Nanobody mutations against a MucBP domain-containing protein

The target was a MucBP domain-containing protein from Lactobacillaceae, possibly just one domain of it. The site lay across several of its strands and the adjoining loops.

Target sequence: MEKGSVDVIYVDEHGNVLPGGDLTVVKDNVPVGESYSTTQKDFAGYTFVRMGTGSADVSGKVTPGTQHVIYVYSKNLDPVPEIKRGTVTVVYVDE

Starting nanobody (VHH): QVQLQESGGGLVQAGGSLRLSCAASGTIRRNLIMGWYRQAPGKERELVAGISSDGTILYADSVKGRFTISRDNAKNTVYLQMNSLKPEDTAVYYCAVVLGLSIGSGPPYGYWGQGTQVTVSS

Computed backbone of the complex, before any changes:
Amino acid sequence: MEKGSVDVIYVDEHGNVLPGGDLTVVKDNVPVGESYSTTQKDFAGYTFVRMGTGSADVSGKVTPGTQHVIYVYSKNLDPVPEIKRGTVTVVYVDE
Amino acid sequence: QVQLQESGGGLVQAGGSLRLSCAASGTIRRNLIMGWYRQAPGKERELVAGISSDGTILYADSVKGRFTISRDNAKNTVYLQMNSLKPEDTAVYYCAVVLGLSIGSGPPYGYWGQGTQVTVSS
């Protein structure tokens, strides 16, 4: 019986795993054709922007080998510090 | 949670050798590629060498015959023996544990170390 696996990972735009986004097994060596699904997660300070290059569909059927479902997030810009009205606003850009 | 710790970088004269080490803490749950990337100033990060859990090895053409990757499976540690070093090998070397996908432009997805500087003086 041909088998396959599916995992999911949550990364930033540089490809680094986010805290709480570690690689997680969704289907482990199950018959090909079994259904799988994954969910998007929320990460404080991040916004989901796209699926990663080469990602499997967020849900579908298991194929031979290992499918990776890859969610990519962009870091939100830091909020502008609250200061006097009509004065200096500091904006931090982190990529 | 996988954490990576590089060691072994430094300054060396051209023609010299260095040995880099990367210990992975935690459990590597899948057949991921462990390996080394490098990035020189003003250049994109590039693959140097990788080794899969089944022992399959890949080298960049620029280091083939000079660099050797090896793995201690019991310790989840990879090594990079760098011989016949050239000034163009100067870069920050990153340890990585990445998905086995070939991904277009840009770094592969996974776990990355903080990097270790290698400087080869002419």

Residues are numbered sequentially along each chain, without an antibody numbering scheme. All structures and outcomes were computed rather than measured, so every statement about binding is a prediction.

In the starting design, the binder's CDR1 met target Leu23 and Asp28. CDR3 lay against target Val11, His68 and Ile70 on the strands, the loop spanning His14 to Leu23, and the loop at Gly52 and Thr53. Each candidate was made from the best design so far.

Once the binder acquired Y111L, the complex was predicted to be far less stable. In CDR3, Tyr111 had rested against target Val17 and Asp22 and hydrogen-bonded to Asp22 and the Leu23 backbone. A leucine side chain cannot make those bonds, which may explain why no reliable pose emerged. The mutation was dropped.

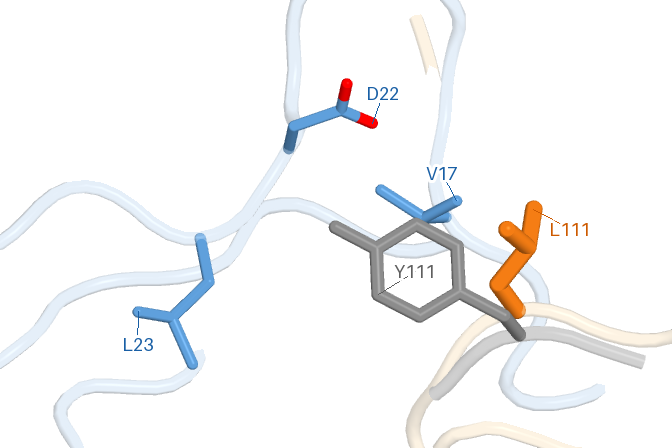
Y111L beside target Val17, Asp22 and Leu23, with the old side chain in gray, the new one in orange and target residues in blue. Throughout, dashed lines are the polar contacts of just the one model drawn; only those that persist from model to model count as bonds in the text.

Against the best design so far, the L99A candidate lost on predicted affinity and was set aside. Leu99 in CDR3 had touched target His68 and Ile70, whereas the small alanine reached only His68.

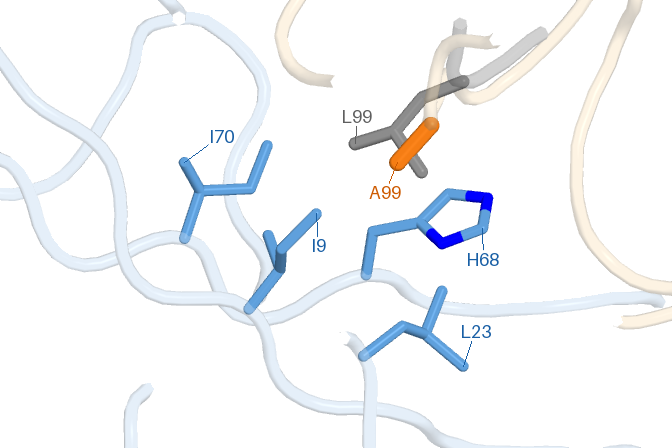
L99A with target Ile9, Leu23, His68 and Ile70.

When it came to G110V, modelled binding got much worse. The backbone of Gly110 in CDR3 had hydrogen-bonded to the backbones of target Gly15 and Val17. Such a close approach probably left little room for a branched side chain, or needed a conformation that glycine adopts more easily. The candidate could not be placed with confidence, and glycine stayed.

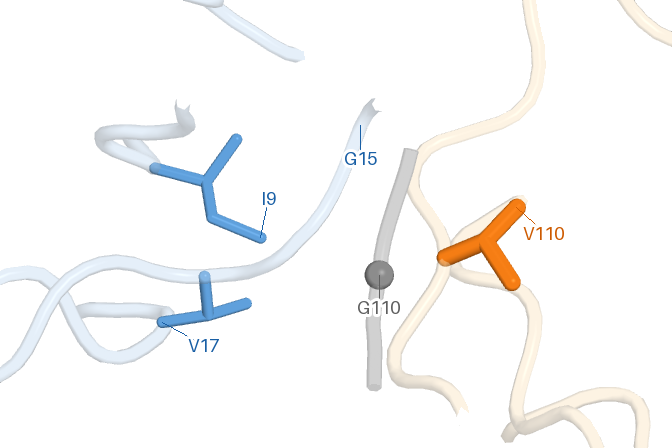
G110V laid onto the earlier design's pose, with target Ile9, Gly15 and Val17.

The Y111D candidate was expected to bind far less avidly than the best design so far, and was discarded. It had no dependable pose. Aspartate removed the ring that had covered target Val17 and would have brought a negative charge near target Asp22, so lost packing and repulsion were both plausible causes.

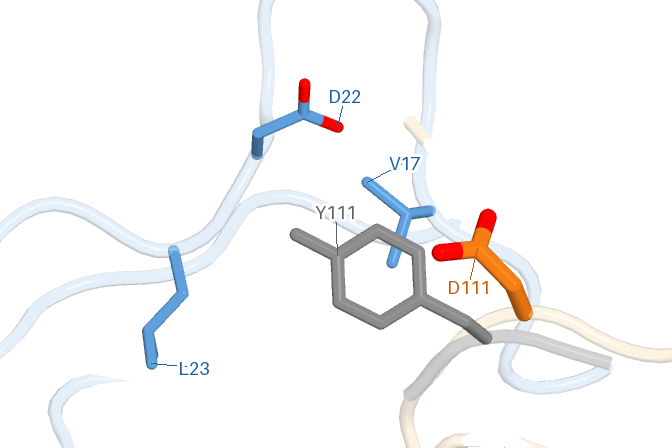
Y111D with target Val17, Asp22 and Leu23.

When R30Q, L101V and G110I were made together, predicted binding was much poorer, with no trustworthy pose, and none was kept. In the binder, Arg30 of CDR1 had formed a salt bridge with target Asp28, while Leu101 of CDR3 had no consistent contact. The earlier valine result made the loss of Gly110 a likely cause, but this candidate did not separate the mutations.

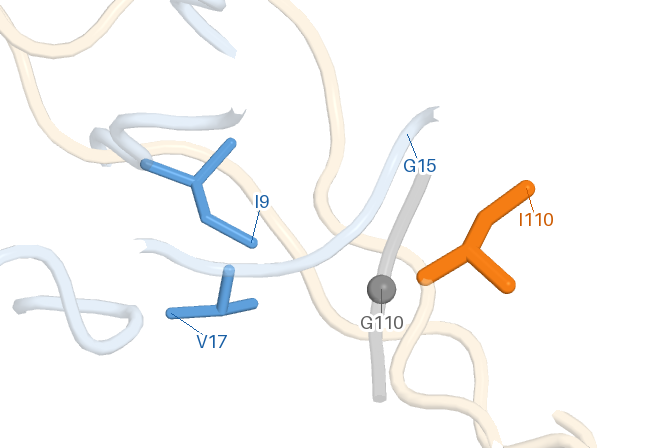
G110I laid onto the earlier design's pose, with target Ile9, Gly15 and Val17.

With L99T, the modelled complex seemed more tightly bound, and the mutation was carried forward. Like alanine, threonine kept target His68 and gave up Ile70, so losing Ile70 could not by itself explain the alanine result. A small side chain with a hydroxyl may have suited the polar histidine better than either leucine or alanine. Elsewhere, binder Tyr109 settled against target Thr53, and binder Tyr111 stopped packing against target Asp22.

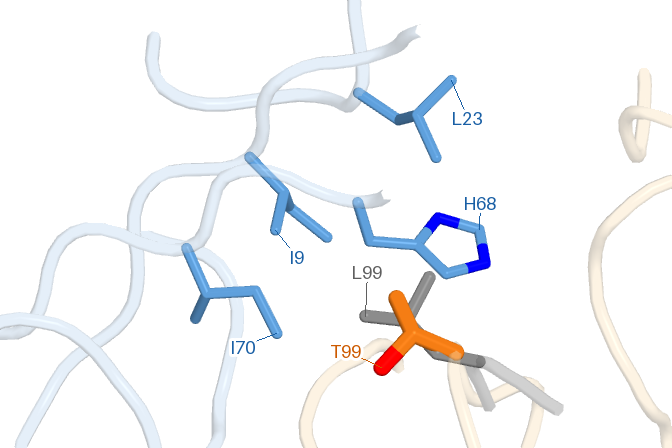
L99T with target Ile9, Leu23, His68 and Ile70.

After the binder acquired L32I, the computed complex was far less stable, so leucine was retained. Leu32 in CDR1 had made a hydrophobic contact with target Leu23, and its replacement left no convincing pose. Isoleucine is the same size but branches nearer the backbone, which suggested that shape mattered here.

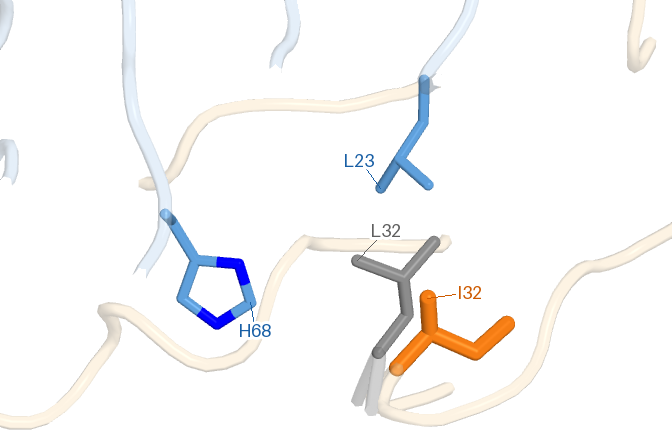
L32I with target Leu23 and His68.

Compared with the best design so far, the Y109L candidate lost heavily on predicted affinity and was dropped. Tyr109 in CDR3 had lain among target Val11, Gly15, Gly52, Thr53 and Ile70, with a hydrogen bond to the Thr53 backbone. Leucine no longer reached Gly52 or Thr53, and the pose shifted. Binder Leu101, Ile103 and Tyr111 gained packing against target His68, Val72 and Asp22 respectively, but CDR1 lost contacts with target Asp7, Val25 and Asp28. The tyrosine appeared to help orient the whole nanobody.

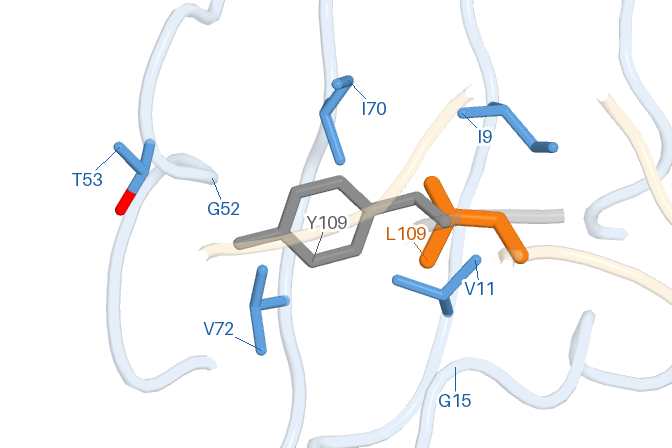
Y109L with target Ile9, Val11, Gly15, Gly52, Thr53, Ile70 and Val72.

As for M34R, predicted binding got better, and the mutation joined L99T. Neither methionine nor arginine at this CDR1 position touched the target consistently. Binder Tyr111 regained its packing against target Asp22, which hinted at an indirect effect, but the contacts did not show how it arose.

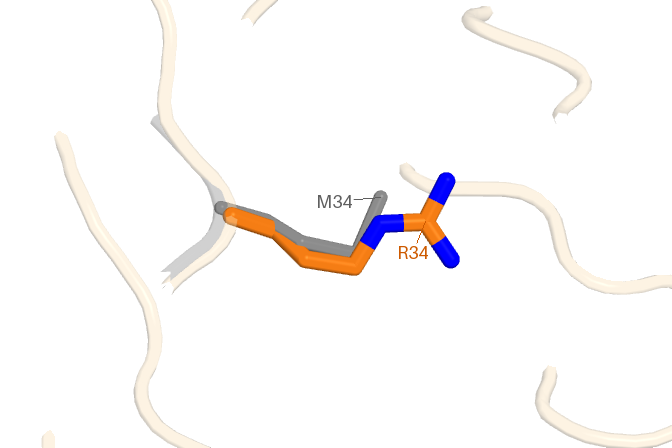
M34R, with no target residue close enough to be drawn.

The Y109F candidate was predicted to bind less avidly than the best design so far, and was not kept. Phenylalanine still met target Val11, Gly52 and Ile70 and added Val72, but lost Gly15 and the hydrogen bond to the Thr53 backbone. The setback was milder than with leucine, suggesting that both the ring and its hydroxyl contributed.

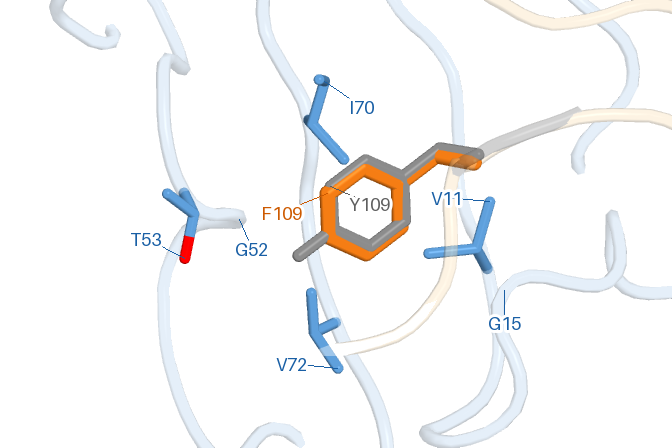
Y109F with target Val11, Gly15, Gly52, Thr53, Ile70 and Val72.

When I33L, T99F and P108R were made, binding was expected to be far poorer, and all were discarded. Binder Thr99 had touched target His68 and formed a backbone hydrogen bond with it, whereas phenylalanine lay against target Ile9 and Leu23 instead. Position 33 in CDR1 had no lasting contact either way, and position 108 in CDR3 only grazed target His14 and Gly15 before and after. Binder Asn31 and Pro107 also lost their packing against target Thr66 and His14 respectively. Excess bulk at position 99 was a plausible cause, though it was not isolated.

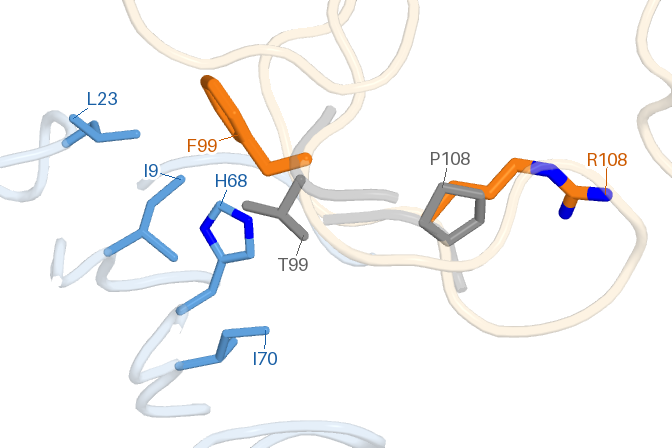
T99F and P108R with target Ile9, Leu23, His68 and Ile70.

With I33P, T56S and G100D, the modelled complex seemed more tightly bound, and all were carried forward. These positions, in CDR1, CDR2 and CDR3 respectively, had no persistent target contact before or after. However, binder Arg30 gained a salt bridge with target Asp7 and a hydrogen bond to the Val6 backbone, and binder Gln1 bonded to the backbone of target Gly20. In exchange, the binder lost the contact of Asn31 with target Thr66, the backbone bond of Thr99 with target His68, and the packing of Tyr109 against target Gly15. The loops may have been reshaped, but no single mutation could be credited.

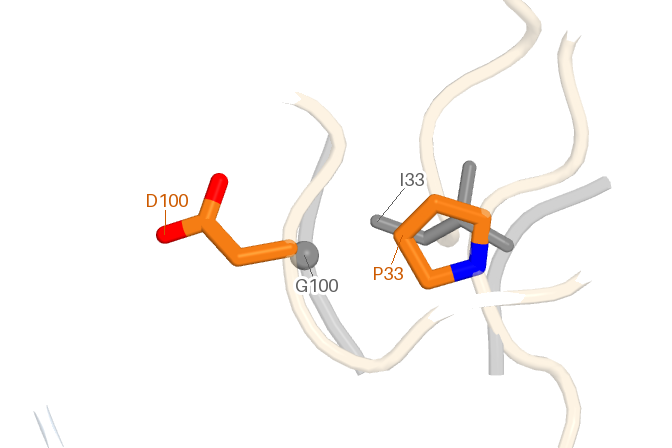
I33P and G100D, with no target residue close enough to be drawn.

Once the binder took on Y111H, the complex was predicted to be less stable, and tyrosine stayed. Histidine preserved the contact with target Val17 and the hydrogen bond to Asp22, but neither the packing against Asp22 nor the bond to the Leu23 backbone. Binder Gln1 and Arg29 also let go of target Gly20 and Val25 respectively. A polar ring seemed to replace tyrosine in part, as leucine and aspartate had not.

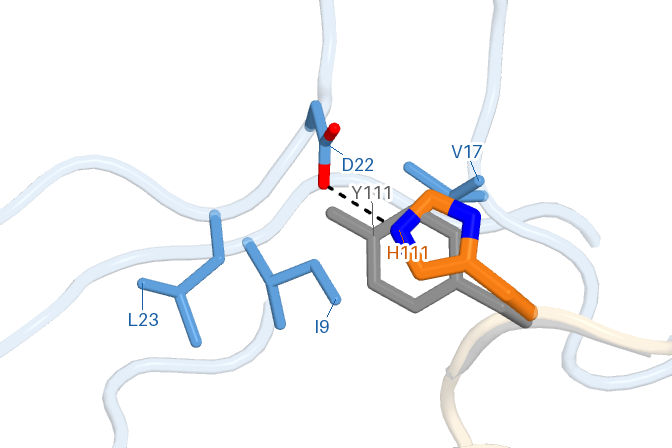
Y111H with target Ile9, Val17, Asp22 and Leu23.

Against the best design so far, the L32Q candidate lost by a wide margin on computed affinity and was rejected. Polar glutamine only brushed target Leu23, presumably a poor substitute for the leucine pairing. Binder Thr99 gained contacts with target Ile9 and His68, but the recently formed links from binder Gln1 to target Gly20 and from binder Arg30 to target Val6 and Asp7 disappeared.

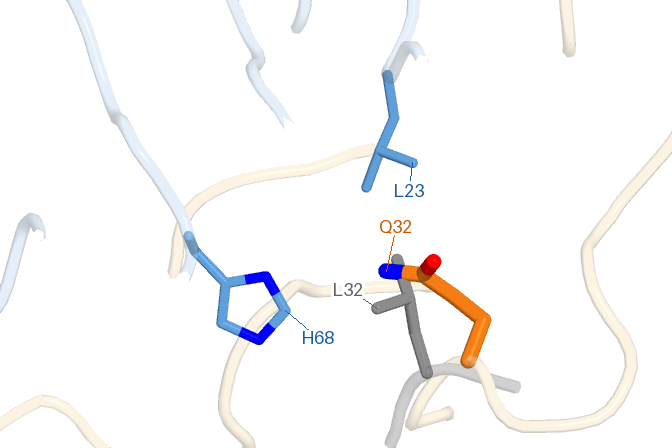
L32Q with target Leu23 and His68.

In the case of R30L, predicted binding stayed about where it was, and the mutation was not adopted. Binder Arg30 had formed salt bridges with target Asp7 and Asp28, bonded to the Val6 and Lys27 backbones, and leaned on Leu23 and Val25. Leucine held none of these, and the bond from binder Gln1 to target Gly20 went too. The contacts did not explain the tie, although exposed polar interactions often gain little over interactions with water.

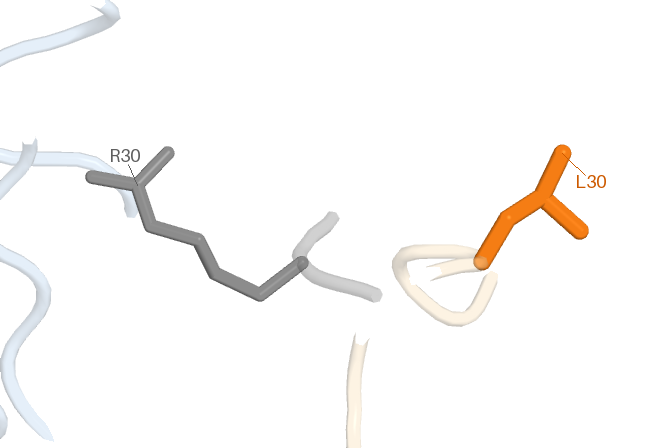
R30L with the old binder laid onto the new pose and no target residue close enough to be drawn.

When L32V was made, binding was expected to be poorer, so leucine remained. Valine still touched target Leu23, but binder Gln1 lost target Gly20, and binder Arg30 lost target Val6 and Asp7. Leucine's particular shape may have helped position CDR1. The contacts left unclear why valine was tolerated better than isoleucine.

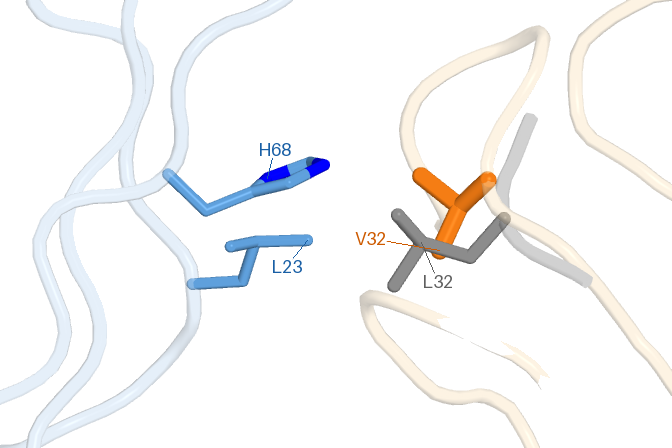
L32V with target Leu23 and His68.

The best design overall carried I33P, M34R, T56S, L99T and G100D. It was predicted to bind far better than the starting nanobody, and its interface was modelled with confidence.

Final sequence: QVQLQESGGGLVQAGGSLRLSCAASGTIRRNLPRGWYRQAPGKERELVAGISSDGSILYADSVKGRFTISRDNAKNTVYLQMNSLKPEDTAVYYCAVVTDLSIGSGPPYGYWGQGTQVTVSS

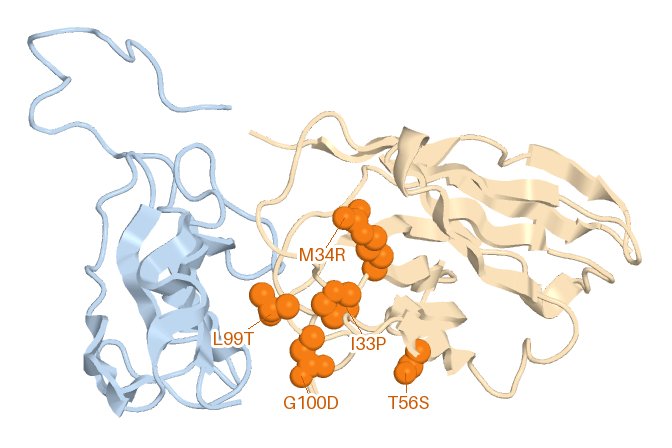
The whole final complex, with the target in pale blue, the binder in pale orange and the side chains that differ from the start as orange spheres.

Taken together, the predictions favored a binder anchored by Tyr109, Gly110 and Tyr111 in CDR3. The tyrosines supplied rings for the hydrophobic surface at target Val11, Ile70 and Val17, along with hydrogen bonds to target Thr53, Asp22 and Leu23, while the glycine paired with the backbone of the target loop. The predictions also favored leucine at binder position 32, against target Leu23, and the small, polar threonine at position 99, beside target His68. Binder Arg30 appeared replaceable despite its extensive contacts, whereas M34R and the combination of I33P, T56S and G100D helped from outside the contact surface. The binder changes to avoid were replacing either tyrosine, putting a branched side chain at position 110, using a polar or beta-branched residue at position 32, and placing alanine or, less certainly, a bulky ring at position 99.